# Antibody mutations at the interface with MtrA

The target is the AraC/XylS-type helix-turn-helix domain of the transcriptional regulator MtrA from *Neisseria gonorrhoeae*.

Target sequence: KRLGHLIQKVIDKPEDEWNIDKMVAAANMSRAQLMRRFKSQVGLSPHAFVNHIRLQKGALLLKKTPDSVLEVALSVGFQSETHFGKAFKRQYHVSPGQYRKE

Starting antibody Fv, with VH and VL each numbered sequentially: VH: QVQLVQSGAEVKKPGASVKVSCKGSGYLFTLFPIHWVRQAPGQRLEWIGEIHPYIRYTKYNQKFKGRVTLTVDISASTAYMELSSLRSEDTAVYYCARLVHDGGIRLDIWGQGTLVTVSS VL: DVVMTQSPLSLPVTPGEPASISCRSSQSLLDSDGYTDLNWYLQKPGQSPQLLIYGASNRDSGVPDRFSGSGSGTDFTLKISRVEAEDVGVYYCMQTLQLPFTFGQGTKVEIK

Here is the predicted structure of the unmutated complex.
Amino acid sequence: KRLGHLIQKVIDKPEDEWNIDKMVAAANMSRAQLMRRFKSQVGLSPHAFVNHIRLQKGALLLKKTPDSVLEVALSVGFQSETHFGKAFKRQYHVSPGQYRKE
Amino acid sequence: QVQLVQSGAEVKKPGASVKVSCKGSGYLFTLFPIHWVRQAPGQRLEWIGEIHPYIRYTKYNQKFKGRVTLTVDISASTAYMELSSLRSEDTAVYYCARLVHDGGIRLDIWGQGTLVTVSS
Amino acid sequence: DVVMTQSPLSLPVTPGEPASISCRSSQSLLDSDGYTDLNWYLQKPGQSPQLLIYGASNRDSGVPDRFSGSGSGTDFTLKISRVEAEDVGVYYCMQTLQLPFTFGQGTKVEIK
């Protein structure tokens, strides 16, 4: 099976719990194969990819809803507002709160 | 495999606009911001701005305030940089580059460059 | 803006000899996550820049191990243990701590 199914599932529901075992099962390949092929074909590690999609969805929710930064962070699958905020600022060079205001 | 291919060289008169394209291939285009950098002849590299393709979030170097616009066409996997009100000092090679931050922030893949010459 | 200053600006070298390039930033490049936001690029004649080192010391994939980066805070060094003819070009340091990203003046490495 191709990585395409796993990639689409993550894009559709990034908030799900995407541990390595679930990703291996969805891709129908070994852990070693998944890590190699994901990096070579996607350009990110599997975990970095999941966080990337979560941050993209978070950015959309910050603009389209009145939800708090904490509510957005949890809804996209981050464990805390602090973790979400650090990852968000690293990716976009702006805090989630400031991004919402811009 | 992963590459960014830019549009060809342009010659413009002062006051005109130029639009440079940057087509990405071999990777998921919306996962990575596209950054634009220029280099005037014999000069250091100068950052112009960035665009995050999926959410279309842009940031610009204040030096170019009001003159630069970054856009994307996701279906064509192509980023565009438009620079207006051209001056002779805008003569430079313009580069697009992909930003990656998995393991550290960096511009890992660069386009081949597009020479824009502004002359009277 | 973070100012990046390189020295030397010109570095004639003999093949097989070591080379060292210094880069200094106007403020610490250590970010709040503990990363050092300093990269090195090589621009060979007539080419676009290519990434050599990121995070001050990590070689990009495919970069020969004769290239090494070191430093922290505001002072950084790129070393080439044995210069080869293909290493000629202009070397730039670049900071990614904050926007706008800024580059050093460049160090032109050429065979003497």

All structures and binding effects here are a model's predictions, and experiments might show something different.

## 1. VH Ile105→Arg

VH Ile105, in CDR-H3, rests against target Arg90. With arginine in its place, the candidate comes out ahead of the starting design in the prediction and becomes the incumbent, the best design so far.

The arginine lies against target Arg90 and His93 and hydrogen-bonds to the Arg90 backbone. VL Asp37 also gains a salt bridge to that target arginine. These polar contacts probably outweigh the cost of bringing like charges together.

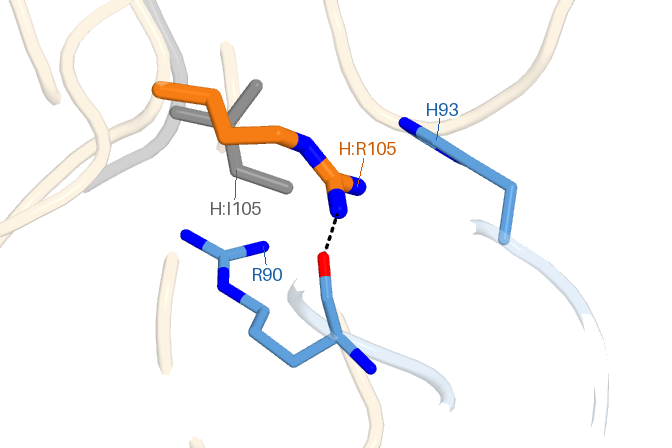
VH Ile105→Arg, with the old side chain in gray, the new one in orange, and target Arg90 and His93 in blue. Throughout, dashed lines are the polar contacts of just the one model drawn; the description keeps to bonds found in a majority of the models.

## 2. VH His101→Ser, VL Gln98→Tyr and VL Leu99→Asn

VH His101, in CDR-H3, hydrogen-bonds to target Gln91. In CDR-L3, VL Leu99 sits against target His93, which VL Gln98 only grazes. The candidate underperforms in silico, and the incumbent stays.

The short serine loses the hydrogen bond and scarcely reaches target Arg90. Both new VL residues keep their predecessors' contacts, but VL Phe101 leaves target His93 and CDR-H2 loses some packing. Any of these losses could contribute.

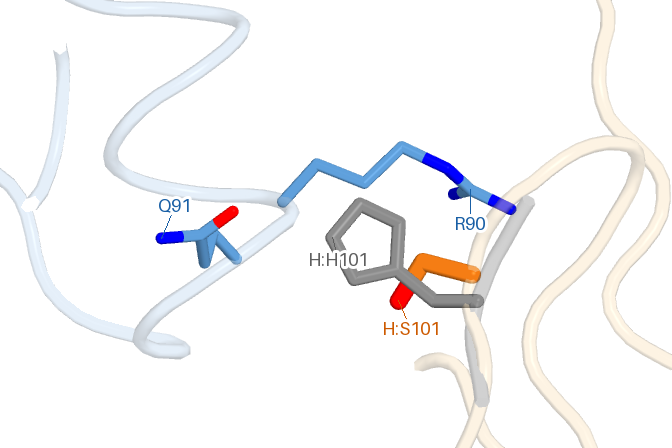
VH His101→Ser beside target Arg90 and Gln91.

## 3. VH Leu31→Ser

In CDR-H1, VH Leu31 nestles among target Leu44, Phe49 and His52, with a backbone hydrogen bond to the last. The serine candidate is far less likely to bind, by the model, and is dropped.

The backbone bond survives, but the side-chain packing disappears. Serine seems too small and polar to cover this largely hydrophobic patch.

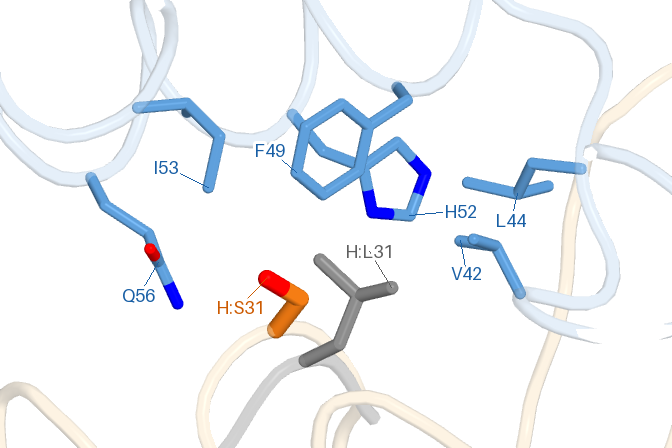
VH Leu31→Ser among target residues including Leu44, Phe49 and His52.

## 4. VH Tyr57→Phe

VH Tyr57, in CDR-H2, lies against target Tyr92, Val94 and Tyr99 and hydrogen-bonds to target Glu102. Phenylalanine outperforms it in silico and is carried forward.

The ring keeps its hydrophobic neighbors, while the bond to Glu102 goes with the hydroxyl. A hydrogen bond must repay the cost of stripping water from its partners, and this one may not. Contacts around target Arg90 and His93 also rearrange, so the cause need not be local.

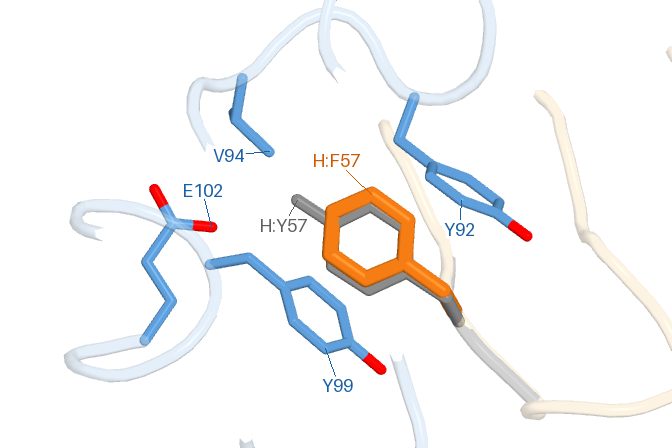
VH Tyr57→Phe with target Tyr92, Val94, Tyr99 and Glu102.

## 5. VH Tyr54→Phe, VH Phe57→Tyr and VL Ser32→Asp

In CDR-H2, VH Tyr54 contacts target Gln56 and Leu60, and VH Phe57 covers target Tyr92, Val94 and Tyr99. VL Ser32, in CDR-L1, skims target Lys86 and Arg90. This combination comes out far behind in the prediction and is set aside.

VH Phe54 keeps the same neighbors, VH Tyr57 regains its bond to target Glu102, and VL Asp32 only brushes target Lys86. Elsewhere, hydrogen bonds from CDR-H3 to target Gln91 and Ser45 vanish. Candidate 4 suggests that restoring the tyrosine accounts for some of the decline, though the shares cannot be separated.

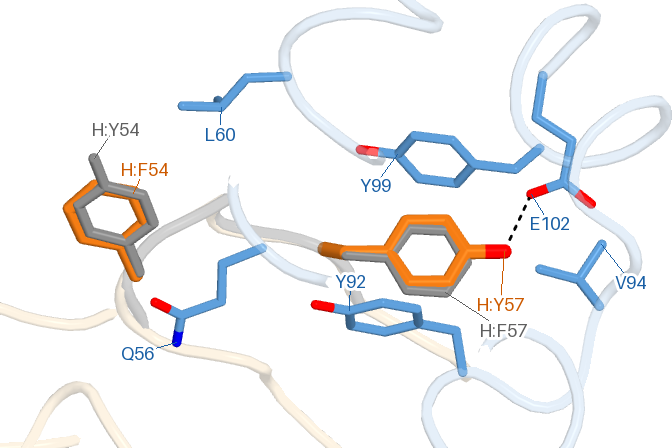
VH Phe57→Tyr and Tyr54→Phe with target Gln56, Leu60, Tyr92, Val94, Tyr99 and Glu102.

## 6. VH Leu28→Lys, VH His101→Tyr and VH Arg105→Gln

VH Leu28, in CDR-H1, lightly touches target Val42 and Phe49. VH His101 hydrogen-bonds to target His52, Arg90 and Gln91, and VH Arg105 to target His93 and the Arg90 backbone. In silico, the candidate underperforms by a wide margin, leaving the incumbent in place.

The lysine reaches target Ile11, and the glutamine preserves the arginine's hydrogen bonds. The tyrosine presses against target Leu44, His52 and Gln91 and bonds to His52 and Arg90, but no longer to Gln91. VH Asp102 also loses a bond to target Ser45. The larger ring may disturb the loop, although no mutation is isolated here.

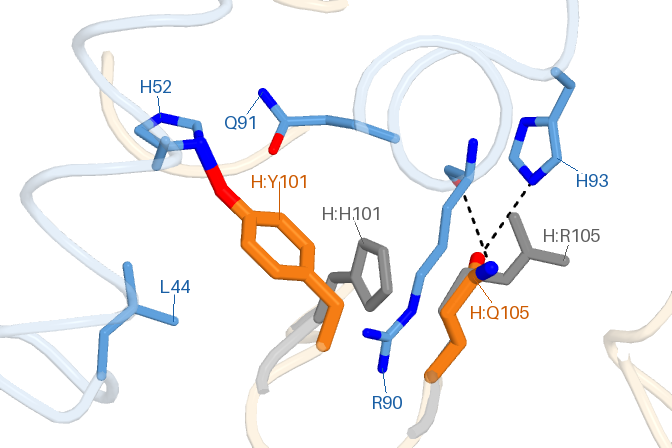
VH His101→Tyr and Arg105→Gln near target Leu44, His52, Arg90, Gln91 and His93.

## 7. VL Asp33→Asn

VL Asp33, in CDR-L1, forms a salt bridge with target Arg90. By the model, asparagine makes the antibody less likely to bind, so aspartate stays.

The amide makes only glancing contact with target Lys86 and Arg90, and CDR-H3 loses hydrogen bonds to target Gln91 and Ser45. Because asparagine is nearly the same shape as aspartate, the missing negative charge beside this basic patch is the likeliest cause.

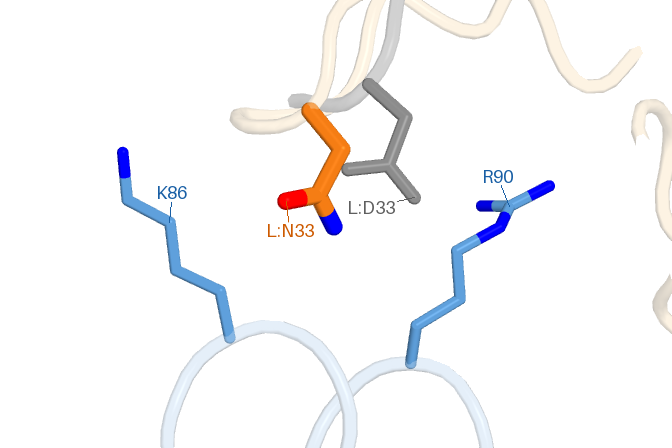
VL Asp33→Asn beside target Lys86 and Arg90.

## 8. VH Tyr54→Phe, VH Gly104→Ala and VH Arg106→Trp

VH Tyr54 rests on target Gln56 and Leu60. In CDR-H3, VH Gly104 grazes target Arg90, and VH Arg106 holds its positive charge near target Lys39. The prediction puts this candidate ahead, and all three mutations enter the incumbent.

The phenylalanine and alanine keep the earlier contacts, while the tryptophan just reaches target Lys39. VH Gly103 gains a backbone hydrogen bond to target Arg90. Relief of charge repulsion is a plausible explanation, but no single mutation can take the credit. VH Tyr54→Phe also appears in candidate 5, and its own effect remains unknown.

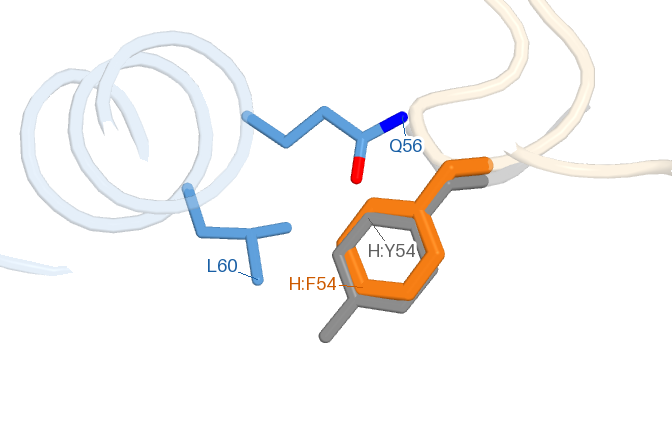
VH Tyr54→Phe with target Gln56 and Leu60.

## 9. VH His101→Trp

VH His101 fits against target His52 and Arg90, with a backbone hydrogen bond to His52 and a further hydrogen bond to Gln91. Tryptophan comes out behind in the prediction and is not kept.

The indole contacts target Leu44, His52 and Gln91 without making those bonds, and neighboring VH Asp102 loses its hold on target Ser45. Serine, tyrosine and tryptophan all forfeit the bond to target Gln91, which suggests that histidine offers a suitable combination of size and polar geometry.

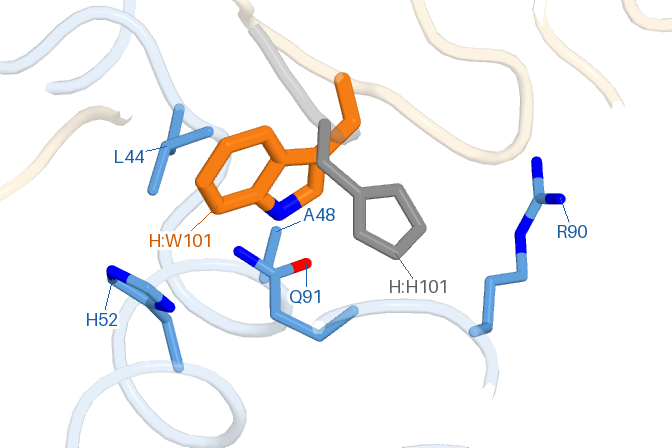
VH His101→Trp among target Leu44, Ala48, His52, Arg90 and Gln91.

## 10. VH Phe57→Tyr, VH His101→Trp and VH Ala104→Tyr

VH Phe57 lies on target Tyr92, Val94 and Tyr99, VH His101 engages target His52, Arg90 and Gln91, and VH Ala104 skims target Arg90. Changed together, they give a candidate that is much less likely to bind, by the model. The incumbent holds.

VH Tyr57 bonds to target Glu102 again, VH Trp101 leans on target Leu44 and His52 without hydrogen bonds, and VH Tyr104 adds no substantial contact. The first two residues are each disfavored in single comparisons, so their costs may accumulate here.

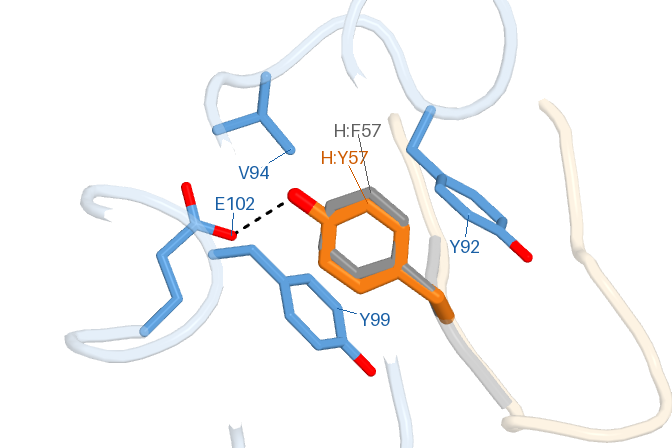
VH Phe57→Tyr beside target Tyr92, Val94, Tyr99 and Glu102.

## 11. VH Trp106→Tyr

VH Trp106 has only marginal contact with target Lys39. Tyrosine comes out about level in the prediction, and the incumbent retains tryptophan.

The new ring is just as peripheral, with contacts both gained and lost elsewhere. This fits the idea that avoiding a positive charge here matters more than the choice of ring, though it does not prove it.

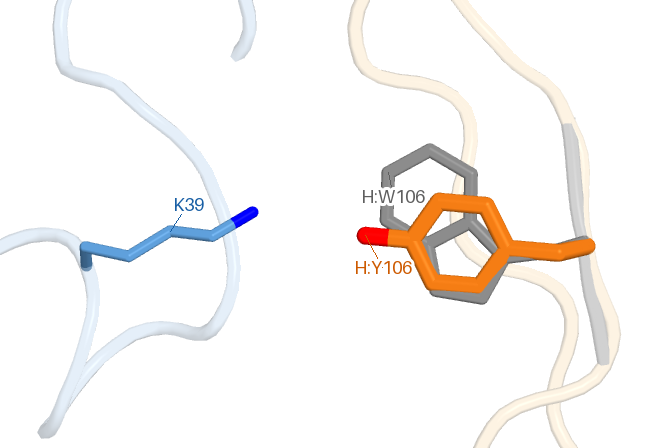
VH Trp106→Tyr near target Lys39.

## 12. VH Phe32→Met, VH Gly103→Asp and VL Leu99→Thr

VH Phe32, in CDR-H1, covers target Gly43 and Leu44. VH Gly103 makes a backbone hydrogen bond to target Arg90, and VL Leu99 touches target His93. The candidate underperforms severely in silico and is discarded.

The model cannot place this antibody reliably, so there are no new contacts to explain the result. Losing hydrophobic packing or glycine's backbone freedom could be costly, but that is conjecture.

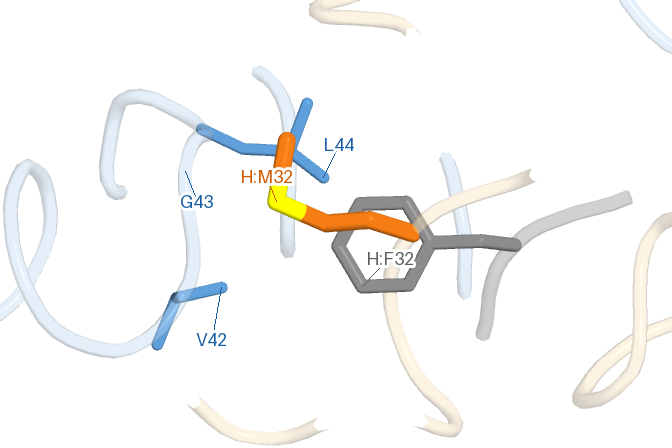
VH Phe32→Met with target Val42, Gly43 and Leu44.

## 13. VH Val100→Leu, VH Asp102→His and VL Asp37→Lys

In CDR-H3, VH Val100 brushes target Gly43 and Leu44, while VH Asp102 forms a salt bridge with target Lys39, hydrogen-bonds to Ser45 and touches Ala48. VL Asp37, in CDR-L1, pairs with target Arg90. The prediction leaves this candidate far behind, and the incumbent is unchanged.

Again, the modelled complex is too uncertain to interpret. Removing the acidic partners of target Lys39 and Arg90, with an outright charge reversal in VL, is a likely liability.

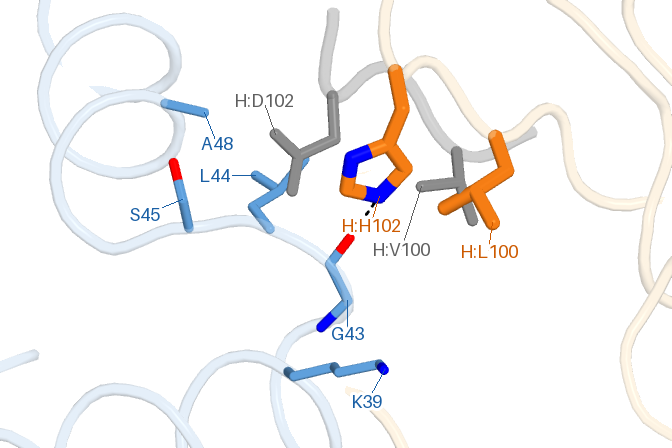
VH Asp102→His and Val100→Leu with target Lys39, Gly43, Leu44, Ser45 and Ala48.

## 14. VH Asp102→Tyr

Here VH Asp102, the partner of target Lys39, Ser45 and Ala48, changes alone. The model finds the candidate far less likely to bind, and aspartate is retained.

Tyrosine spreads over target Lys39, Gly43, Leu44 and Ser45, but supplies neither the salt bridge nor the hydrogen bonds. VH His101 also loses its contacts with target His52. The site appears to favor a compact carboxylate over a broad neutral ring.

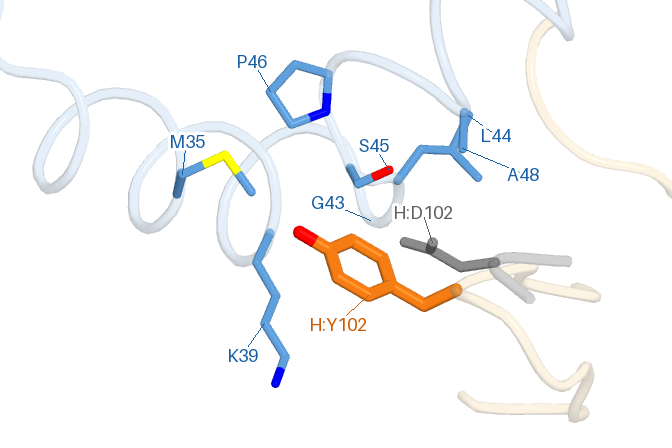
VH Asp102→Tyr among target residues including Lys39, Gly43, Leu44, Ser45 and Ala48.

## The best design and what MtrA wants from a binder

Candidate 8 is the overall best, coming out far ahead of the start in the prediction, with a confidently modelled interface. It carries VH Tyr54→Phe, Tyr57→Phe, Gly104→Ala, Ile105→Arg and Arg106→Trp, with VL unchanged.

Final sequence: VH: QVQLVQSGAEVKKPGASVKVSCKGSGYLFTLFPIHWVRQAPGQRLEWIGEIHPFIRFTKYNQKFKGRVTLTVDISASTAYMELSSLRSEDTAVYYCARLVHDGARWLDIWGQGTLVTVSS VL: DVVMTQSPLSLPVTPGEPASISCRSSQSLLDSDGYTDLNWYLQKPGQSPQLLIYGASNRDSGVPDRFSGSGSGTDFTLKISRVEAEDVGVYYCMQTLQLPFTFGQGTKVEIK

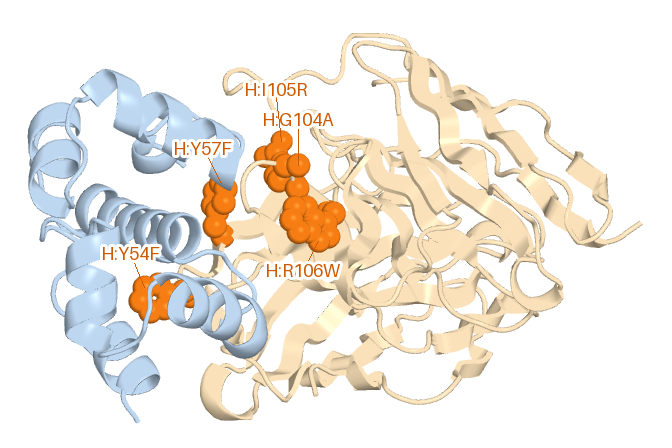
The whole final complex, with the target in pale blue, the antibody in pale orange and side chains that differ from the start as orange spheres.

The predictions favor hydrophobic side chains on the target's nonpolar patches: leucine at VH 31 against target Leu44 and Phe49, and phenylalanine over tyrosine at VH 57 against target Tyr92, Val94 and Tyr99. VH Phe32, Phe54 and Ile55 extend this packing, though none is tested alone.

In CDR-H3, they favor well-placed polar groups: VH His101 for target Gln91, VH Asp102 for target Lys39 and Ser45, and VH Arg105 for the backbone of target Arg90. Acidic VL Asp31, Asp33 and Asp37 complement target Lys86 and Arg90, with the most direct evidence for VL Asp33. VH 106 accepts tryptophan or tyrosine about equally.

The changes to avoid, by the model, are shrinking VH Leu31 to a small polar residue, removing acids that face basic target residues, and trading the polar bonds of VH His101 or Asp102 for aromatic bulk.